Our target is DNA-directed RNA polymerase subunit omega.

Its sequence is: MARVTVDDCLKRIPNRFQMTLAAAHRARQLANGATPLVDPEKHKPTVVALKEMGAGKVGLEVLNRGQA

The minibinder we start from is: SHPYTEPVRLPVDFIKDLLKDDEEAAKVARHFLKGFLEKAKQKGLSPALIRALQRLIAKVKKLIKNGLSPAAVKKIGNEVERIGAEFAREMNQ

Predicted starting complex, target first:
Amino acid sequence: MARVTVDDCLKRIPNRFQMTLAAAHRARQLANGATPLVDPEKHKPTVVALKEMGAGKVGLEVLNRGQA
Amino acid sequence: SHPYTEPVRLPVDFIKDLLKDDEEAAKVARHFLKGFLEKAKQKGLSPALIRALQRLIAKVKKLIKNGLSPAAVKKIGNEVERIGAEFAREMNQ
Repeated sequence: MARVTVDDCLKRIPNRFQMTLAAAHRARQLANGATPLVDPEKHKPTVVALKEMGAGKVGLEVLNRGQA
Repeated sequence: SHPYTEPVRLPVDFIKDLLKDDEEAAKVARHFLKGFLEKAKQKGLSPALIRALQRLIAKVKKLIKNGLSPAAVKKIGNEVERIGAEFAREMNQ
């Protein structure tokens, strides 16, 4: 799971620092009840967030909430 | 911007959760820690913190190679907490 997710995430967000912040923020949103954008397959919010980012469903916009 | 002006901090619980999962998740945690090392260097945070991050990343590499023993995962998780607190302290100065 995680290795393929990291490679796909890095292609979309090449900055590791920003990727980490985005993934952590999205995982918190999912833990608080946000609708998953991929099939969660009973995975923890941490894993679901990485799957979403790797699939291109979530990116850096999660940090900005639609602002620049 | 107001919504994202909070202090940047290492997402300790997120990293620790990855280290407890499996080998591939621990590799993800290592990549995330590298991102925080790069940020610490960019911001000119203390050499002691930078060196602590470097050593932590090396310990995660050994953890992965040695099979993620529960005792090592717990010990490294405690280091993530300690270093995360120091990172937050220096970023708030």

Every structure and every effect on binding here is a prediction from modelled interfaces, not a measurement.

We begin with two swaps in the binder's second helix, Glu24Ile and Lys39Tyr, which together are computed to be unfavorable. In the starting design, our reference for now, Glu24 rests against the target's Ala2 and Arg3, and Lys39 against its Phe17. The variant cannot be placed on the target reliably, so we can neither read its contacts nor blame one swap. The reference stays.

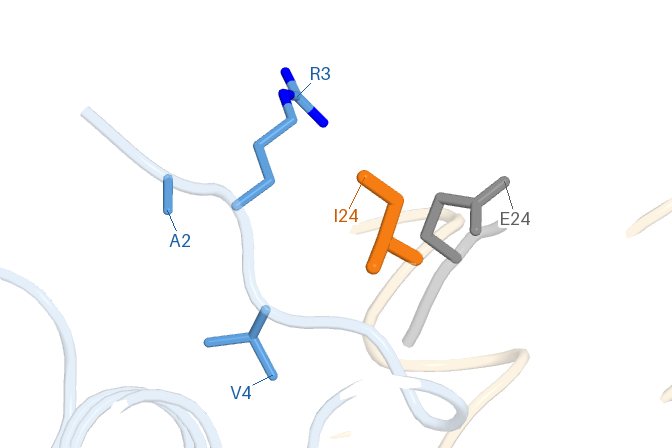
Glu24Ile is shown near target Ala2, Arg3 and Val4, with the old side chain gray, the new one orange and the target's residues blue. Throughout, dashed lines are the polar contacts of just the one model drawn; the discussion ignores those that don't recur across predictions.

Next comes Tyr4Lys, in the first helix, and it is computed to be neutral. The tyrosine lies against the target's Leu63 and Asn64, while the lysine finds no lasting partner. Elsewhere, binder Phe87 meets target Phe17. The tyrosine's contacts seem dispensable, but with nothing gained overall, we keep the reference.

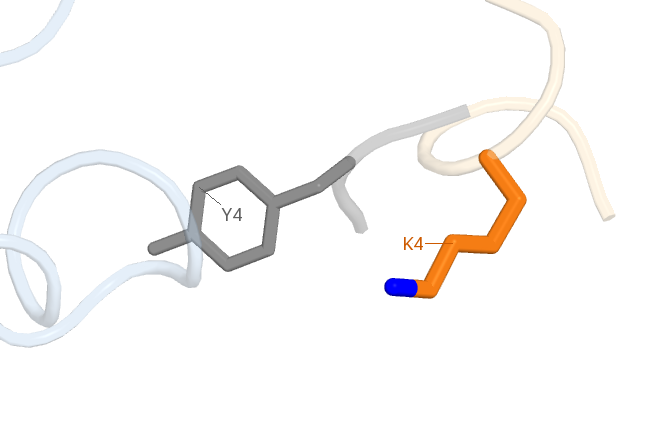
Tyr4Lys is shown with the old binder laid onto the new pose and no target residue close enough to draw.

Pairing Tyr4Gln with Phe32Ile is computed to be unfavorable. Phe32, on the binder's second helix, sits against target Met19, Thr20 and Leu50, and after the swaps there is no trustworthy pose to inspect. Since position 4 tolerates lysine, suspicion falls on the isoleucine, though this step doesn't isolate it. Both swaps are dropped.

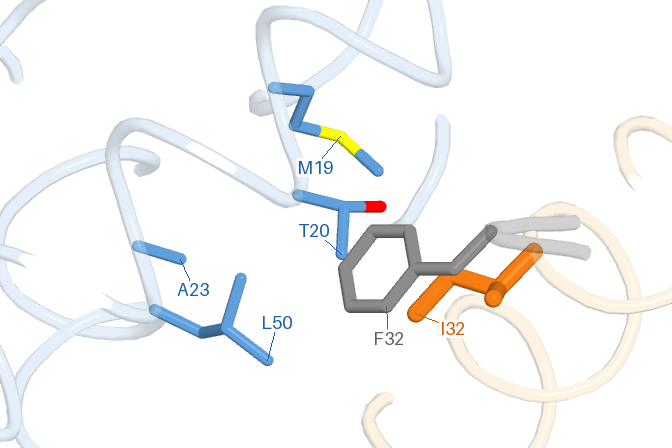
Phe32Ile appears with target Met19, Thr20, Ala23 and Leu50.

For Glu79Ile, in the fourth helix, the computed effect is negligible. Neither side chain keeps in touch with the target, which probably explains why trading a charge for a hydrocarbon matters so little. The reference is unchanged.

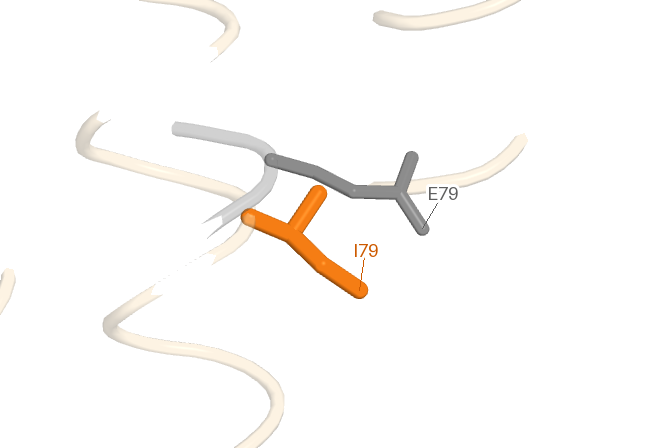
Glu79Ile is shown with no target residue within drawing range.

Now take Phe32Ala, which is computed to be strongly favorable. Where the ring meets target Met19, Thr20 and Leu50, the methyl group reaches only Thr20. But along the same helix, binder Glu24 gains target Thr5 and binder His31 gains target Leu10, even as binder Lys34 approaches the like charge of target Arg16. A plausible reading is that a small side chain lets the helix settle closer, as neither phenylalanine nor the branched isoleucine would. This becomes the reference.

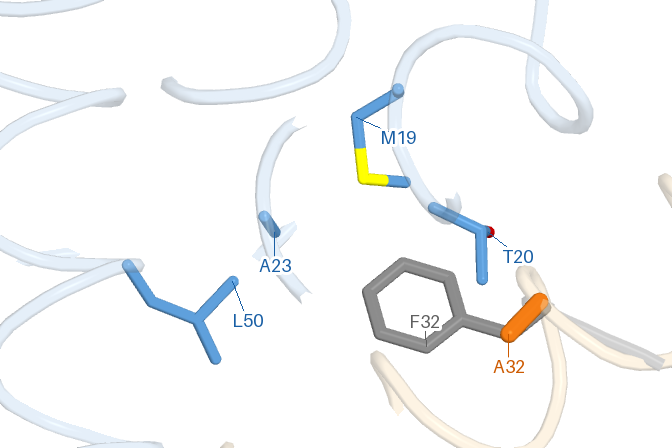
Phe32Ala is seen beside target Met19, Thr20, Ala23 and Leu50.

The next step combines Pro11Gln with Asp22Asn and is computed to be neutral. In the first helix, proline touches target Thr20 and Ala24, whereas glutamine reaches Phe17, Thr20 and Leu21. Loop position 22 has no stable partner either way. The pose shifts, and contacts are traded: binder Leu10 gains target His25, for instance, while binder Val8 loses target Phe17. These changes may cancel, and neither swap is kept.

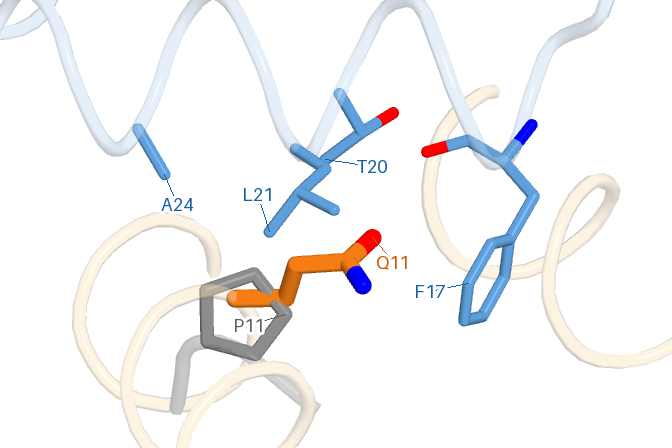
Pro11Gln is drawn with target Phe17, Thr20, Leu21 and Ala24.

Asp21Thr and Lys27Glu, made together, are computed to be favorable. The aspartate only grazes target Val47, but the threonine leans on target Lys44 and hydrogen-bonds to it. One turn away, binder Asp17 gains a salt bridge to that lysine and a hydrogen bond to target Thr46. Position 27 just brushes target Val6 before and after. The new polar network is the likelier explanation, although neither swap is tested alone. Both enter the reference.

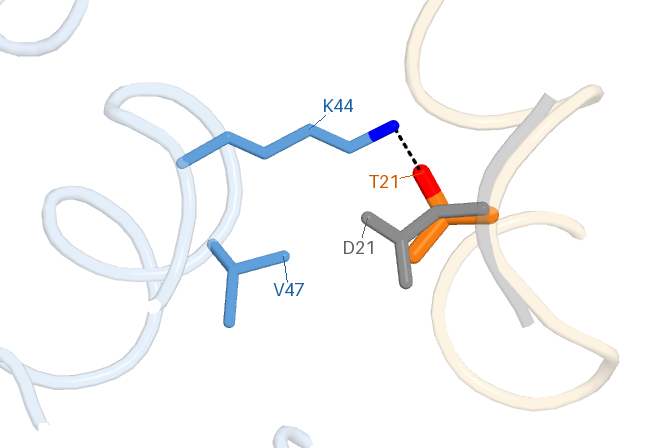
Asp21Thr is shown alongside target Lys44 and Val47.

With Pro11Met, the result is computed to be favorable. The proline's contacts with target Thr20 and Ala24 give way to a methionine lying across Phe17, Thr20 and Leu21. As the binder repositions, its Glu6 forms a salt bridge with target Arg28 and its Leu10 meets target Ala24 and His25, while its Val8 and Phe36 give up some packing. Glutamine reaches the same patch without benefit, albeit in a different background, so the gain may come from matching a largely hydrophobic surface with a flexible, nonpolar chain. Met11 joins the reference.

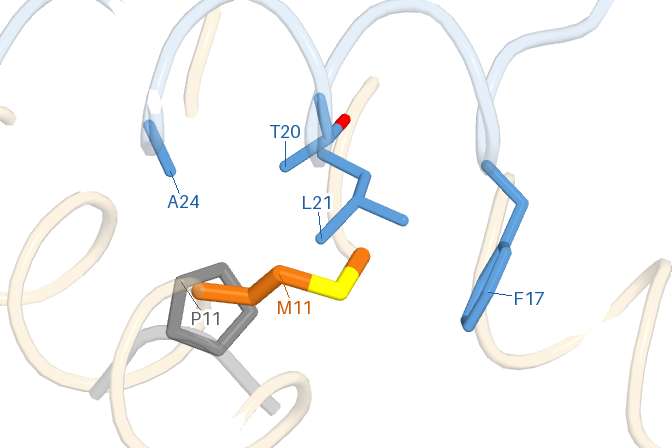
Pro11Met appears among target Phe17, Thr20, Leu21 and Ala24.

At the same position, Met11Trp is computed to be unfavorable. Tryptophan keeps target Thr20 and Leu21, even hydrogen-bonding to the threonine, but loses Phe17. Binder Leu10 also parts from target Ala24, and binder Leu18 from target Leu50. The large, rigid ring probably disturbs how the helix sits, and methionine stays.

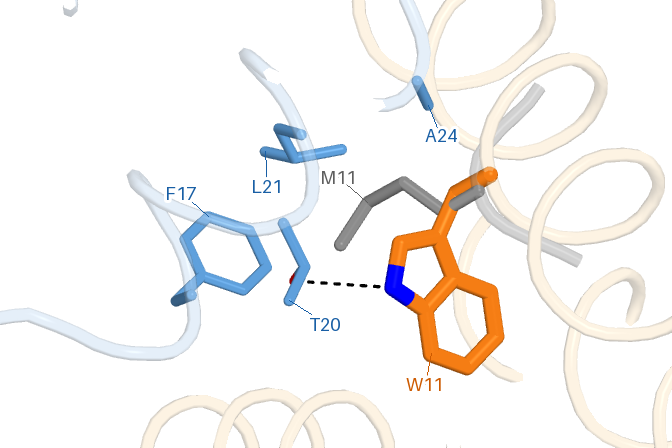
Met11Trp is viewed with target Phe17, Thr20, Leu21 and Ala24.

In the fourth helix, Phe87Trp is computed to make little difference. Either ring rests on target Phe17, and binder Lys34 picks up a contact with target Arg16. The extra aromatic surface apparently adds little, so the reference holds.

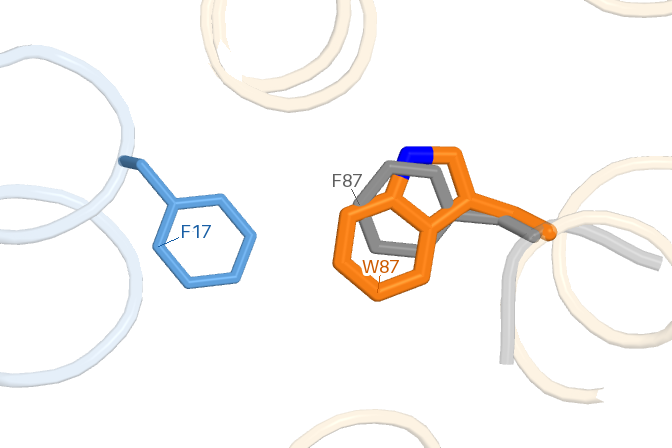
Phe87Trp is shown next to target Phe17.

What about Asp22Thr with Phe87Tyr? The pair is computed to be neutral. Position 22 loses a faint touch on target Met1, while tyrosine preserves the contact with target Phe17. Among the losses elsewhere is a backbone hydrogen bond between binder Asp17 and target Lys44. Position 87 seems to accept each aromatic ring tried, and we carry neither swap forward.

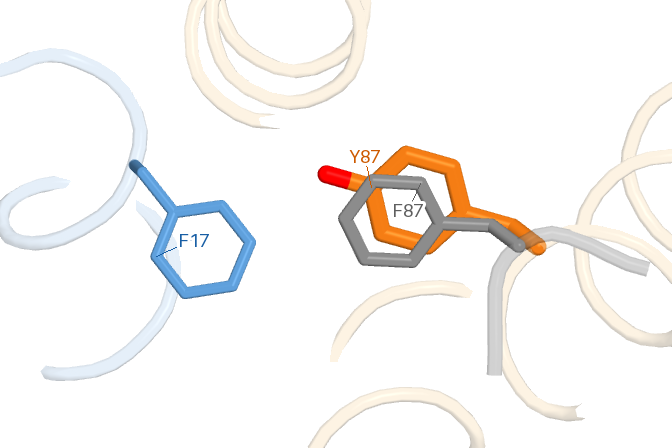
Phe87Tyr is drawn beside target Phe17.

Phe14Gln, in the first helix, is computed to be unfavorable. The phenylalanine spans a broad surface made of target Thr20, Ala23, Ala24, Ala27, Thr46 and Leu50. Glutamine covers only Ala23, Ala24 and Thr46, hydrogen-bonding to their backbone, and binder Asp17 loses some contact with target Lys44. Those new bonds apparently cannot replace a ring filling a mostly nonpolar site. We keep Phe14.

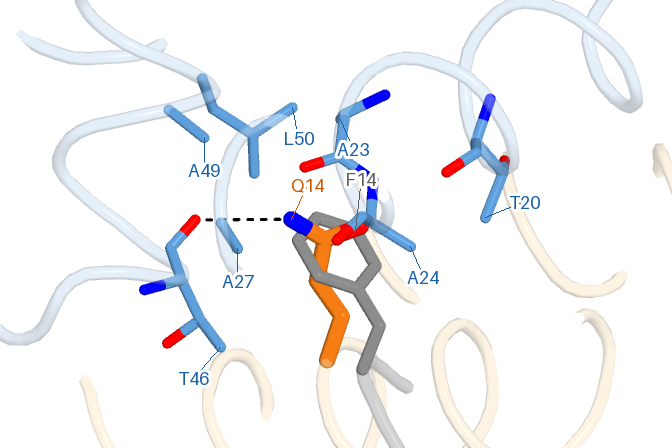
Phe14Gln is shown with target Thr20, Ala23, Ala24, Ala27, Thr46, Ala49 and Leu50.

When Asp17Asn accompanies Lys39Ile, the step is computed to be neutral. Asparagine still touches target Thr46 but gives up the hydrogen bond to it, along with the aspartate's ties to target Lys44. Isoleucine, like lysine, lies against target Phe17. Either the polar network matters less than it appears to, or the isoleucine compensates; we cannot tell which. The reference stands.

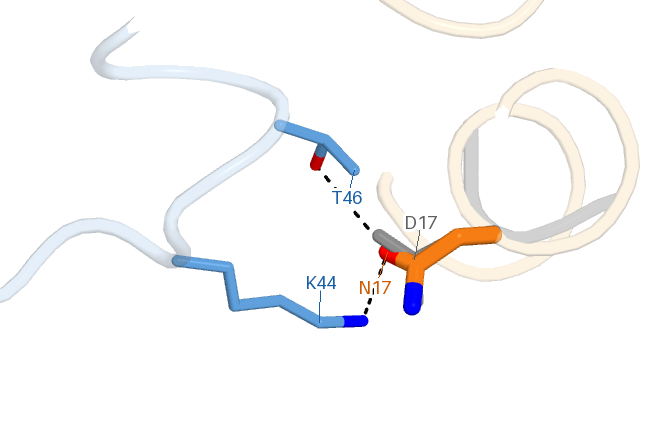
Asp17Asn appears with target Lys44 and Thr46.

Moving to the second helix, we find that His31Phe is computed to be unfavorable. Histidine contacts target Val6 and Arg16 and hydrogen-bonds to the arginine. Phenylalanine keeps both neighbors and adds target Leu10, but its ring cannot make that bond. This suggests that the polar interaction is worth more here than added packing, and His31 remains.

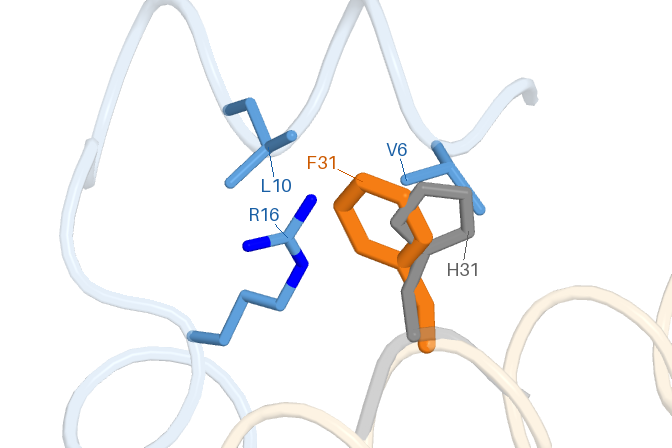
His31Phe is seen with target Val6, Leu10 and Arg16.

The double swap Lys34Tyr and Gly35Trp is computed to be strongly unfavorable. Tyrosine removes the like charge near target Arg16 but finds no partner of its own. Glycine barely reaches target Arg16 and Phe17, whereas tryptophan presses against Phe17. Meanwhile, binder His31 loses its hydrogen bond to the arginine, and binder Asp17 and Leu18 lose contacts too. Bulk at position 35 may wedge the surfaces apart, though the two swaps aren't separated. Neither is retained.

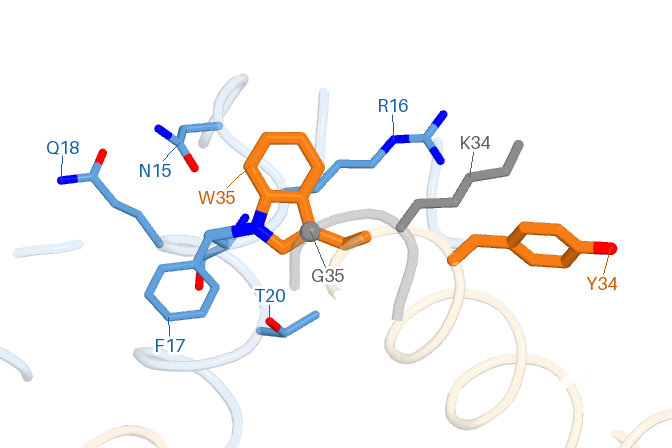
Gly35Trp and Lys34Tyr are shown with target Asn15, Arg16, Phe17, Gln18 and Thr20.

Reversing a charge in the first helix with Lys20Asp is computed to be neutral. The lysine has no regular partner, and the aspartate only skims target Lys44, perhaps too loosely for the opposite charges to help. We stay with the reference.

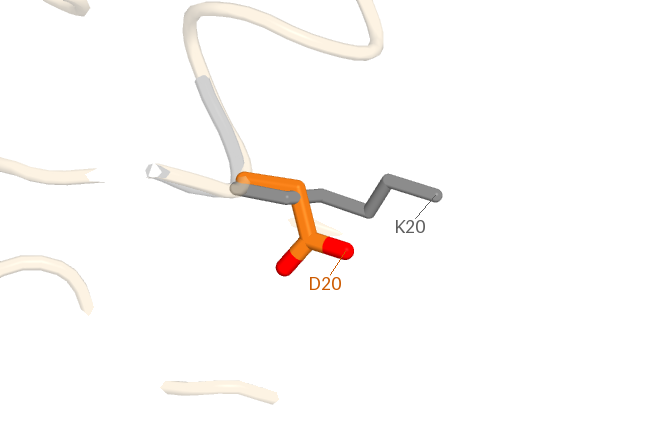
Lys20Asp is shown without target residues, none being near enough to draw.

Shortening a side chain with Leu10Val is computed to have little effect. Leucine touches target Ala24, His25 and Arg28, valine only Ala24, and binder Leu18 slips away from target Leu50. The contacts don't explain why these losses cost so little. Leucine stays.

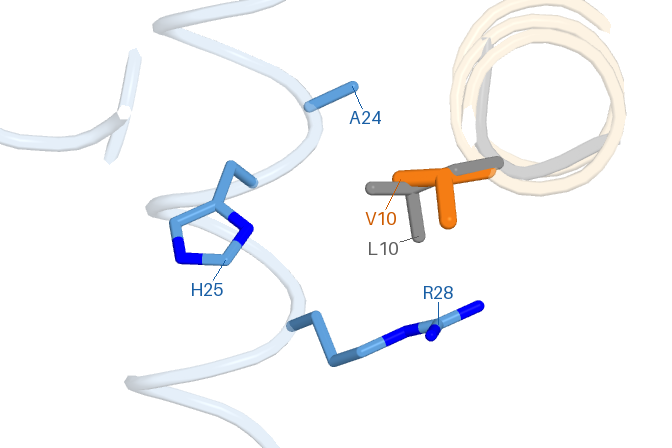
Leu10Val is drawn with target Ala24, His25 and Arg28.

The best design of the series therefore carries Phe32Ala, Asp21Thr, Lys27Glu and Pro11Met. It is computed to be far more favorable than the start, and its interface is modelled with confidence.

Its sequence is: SHPYTEPVRLMVDFIKDLLKTDEEAAEVARHALKGFLEKAKQKGLSPALIRALQRLIAKVKKLIKNGLSPAAVKKIGNEVERIGAEFAREMNQ

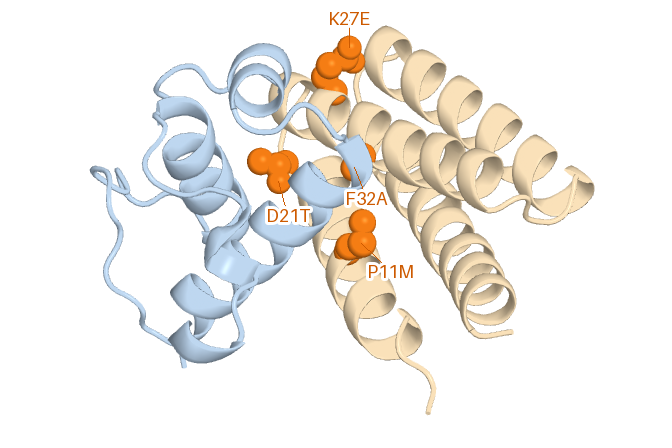
The whole final complex is shown with the target pale blue, the binder pale orange and the side chains that differ from the start as orange spheres.

So what does this target want? On the binder's first helix, the predictions favor nonpolar side chains that fit: phenylalanine at 14, over target Ala23, Ala24 and Leu50, and a flexible methionine at 11, across target Phe17 and Leu21. Binder Thr21 and Asp17 offer polar partners to target Lys44, though Thr21's benefit is seen only together with Glu27, and Asp17's charge may be dispensable.

On the second helix, the predictions favor a small alanine at 32, facing target Thr20, and a histidine at 31 that can hydrogen-bond to target Arg16. Binder positions 10 and 87 are more forgiving, accepting the similar side chains tried. What the predictions discourage is polar glutamine at 14, bulky tryptophan at 11, a large side chain at 32, a ring that cannot hydrogen-bond at 31 and, probably, bulk in place of the binder's Gly35.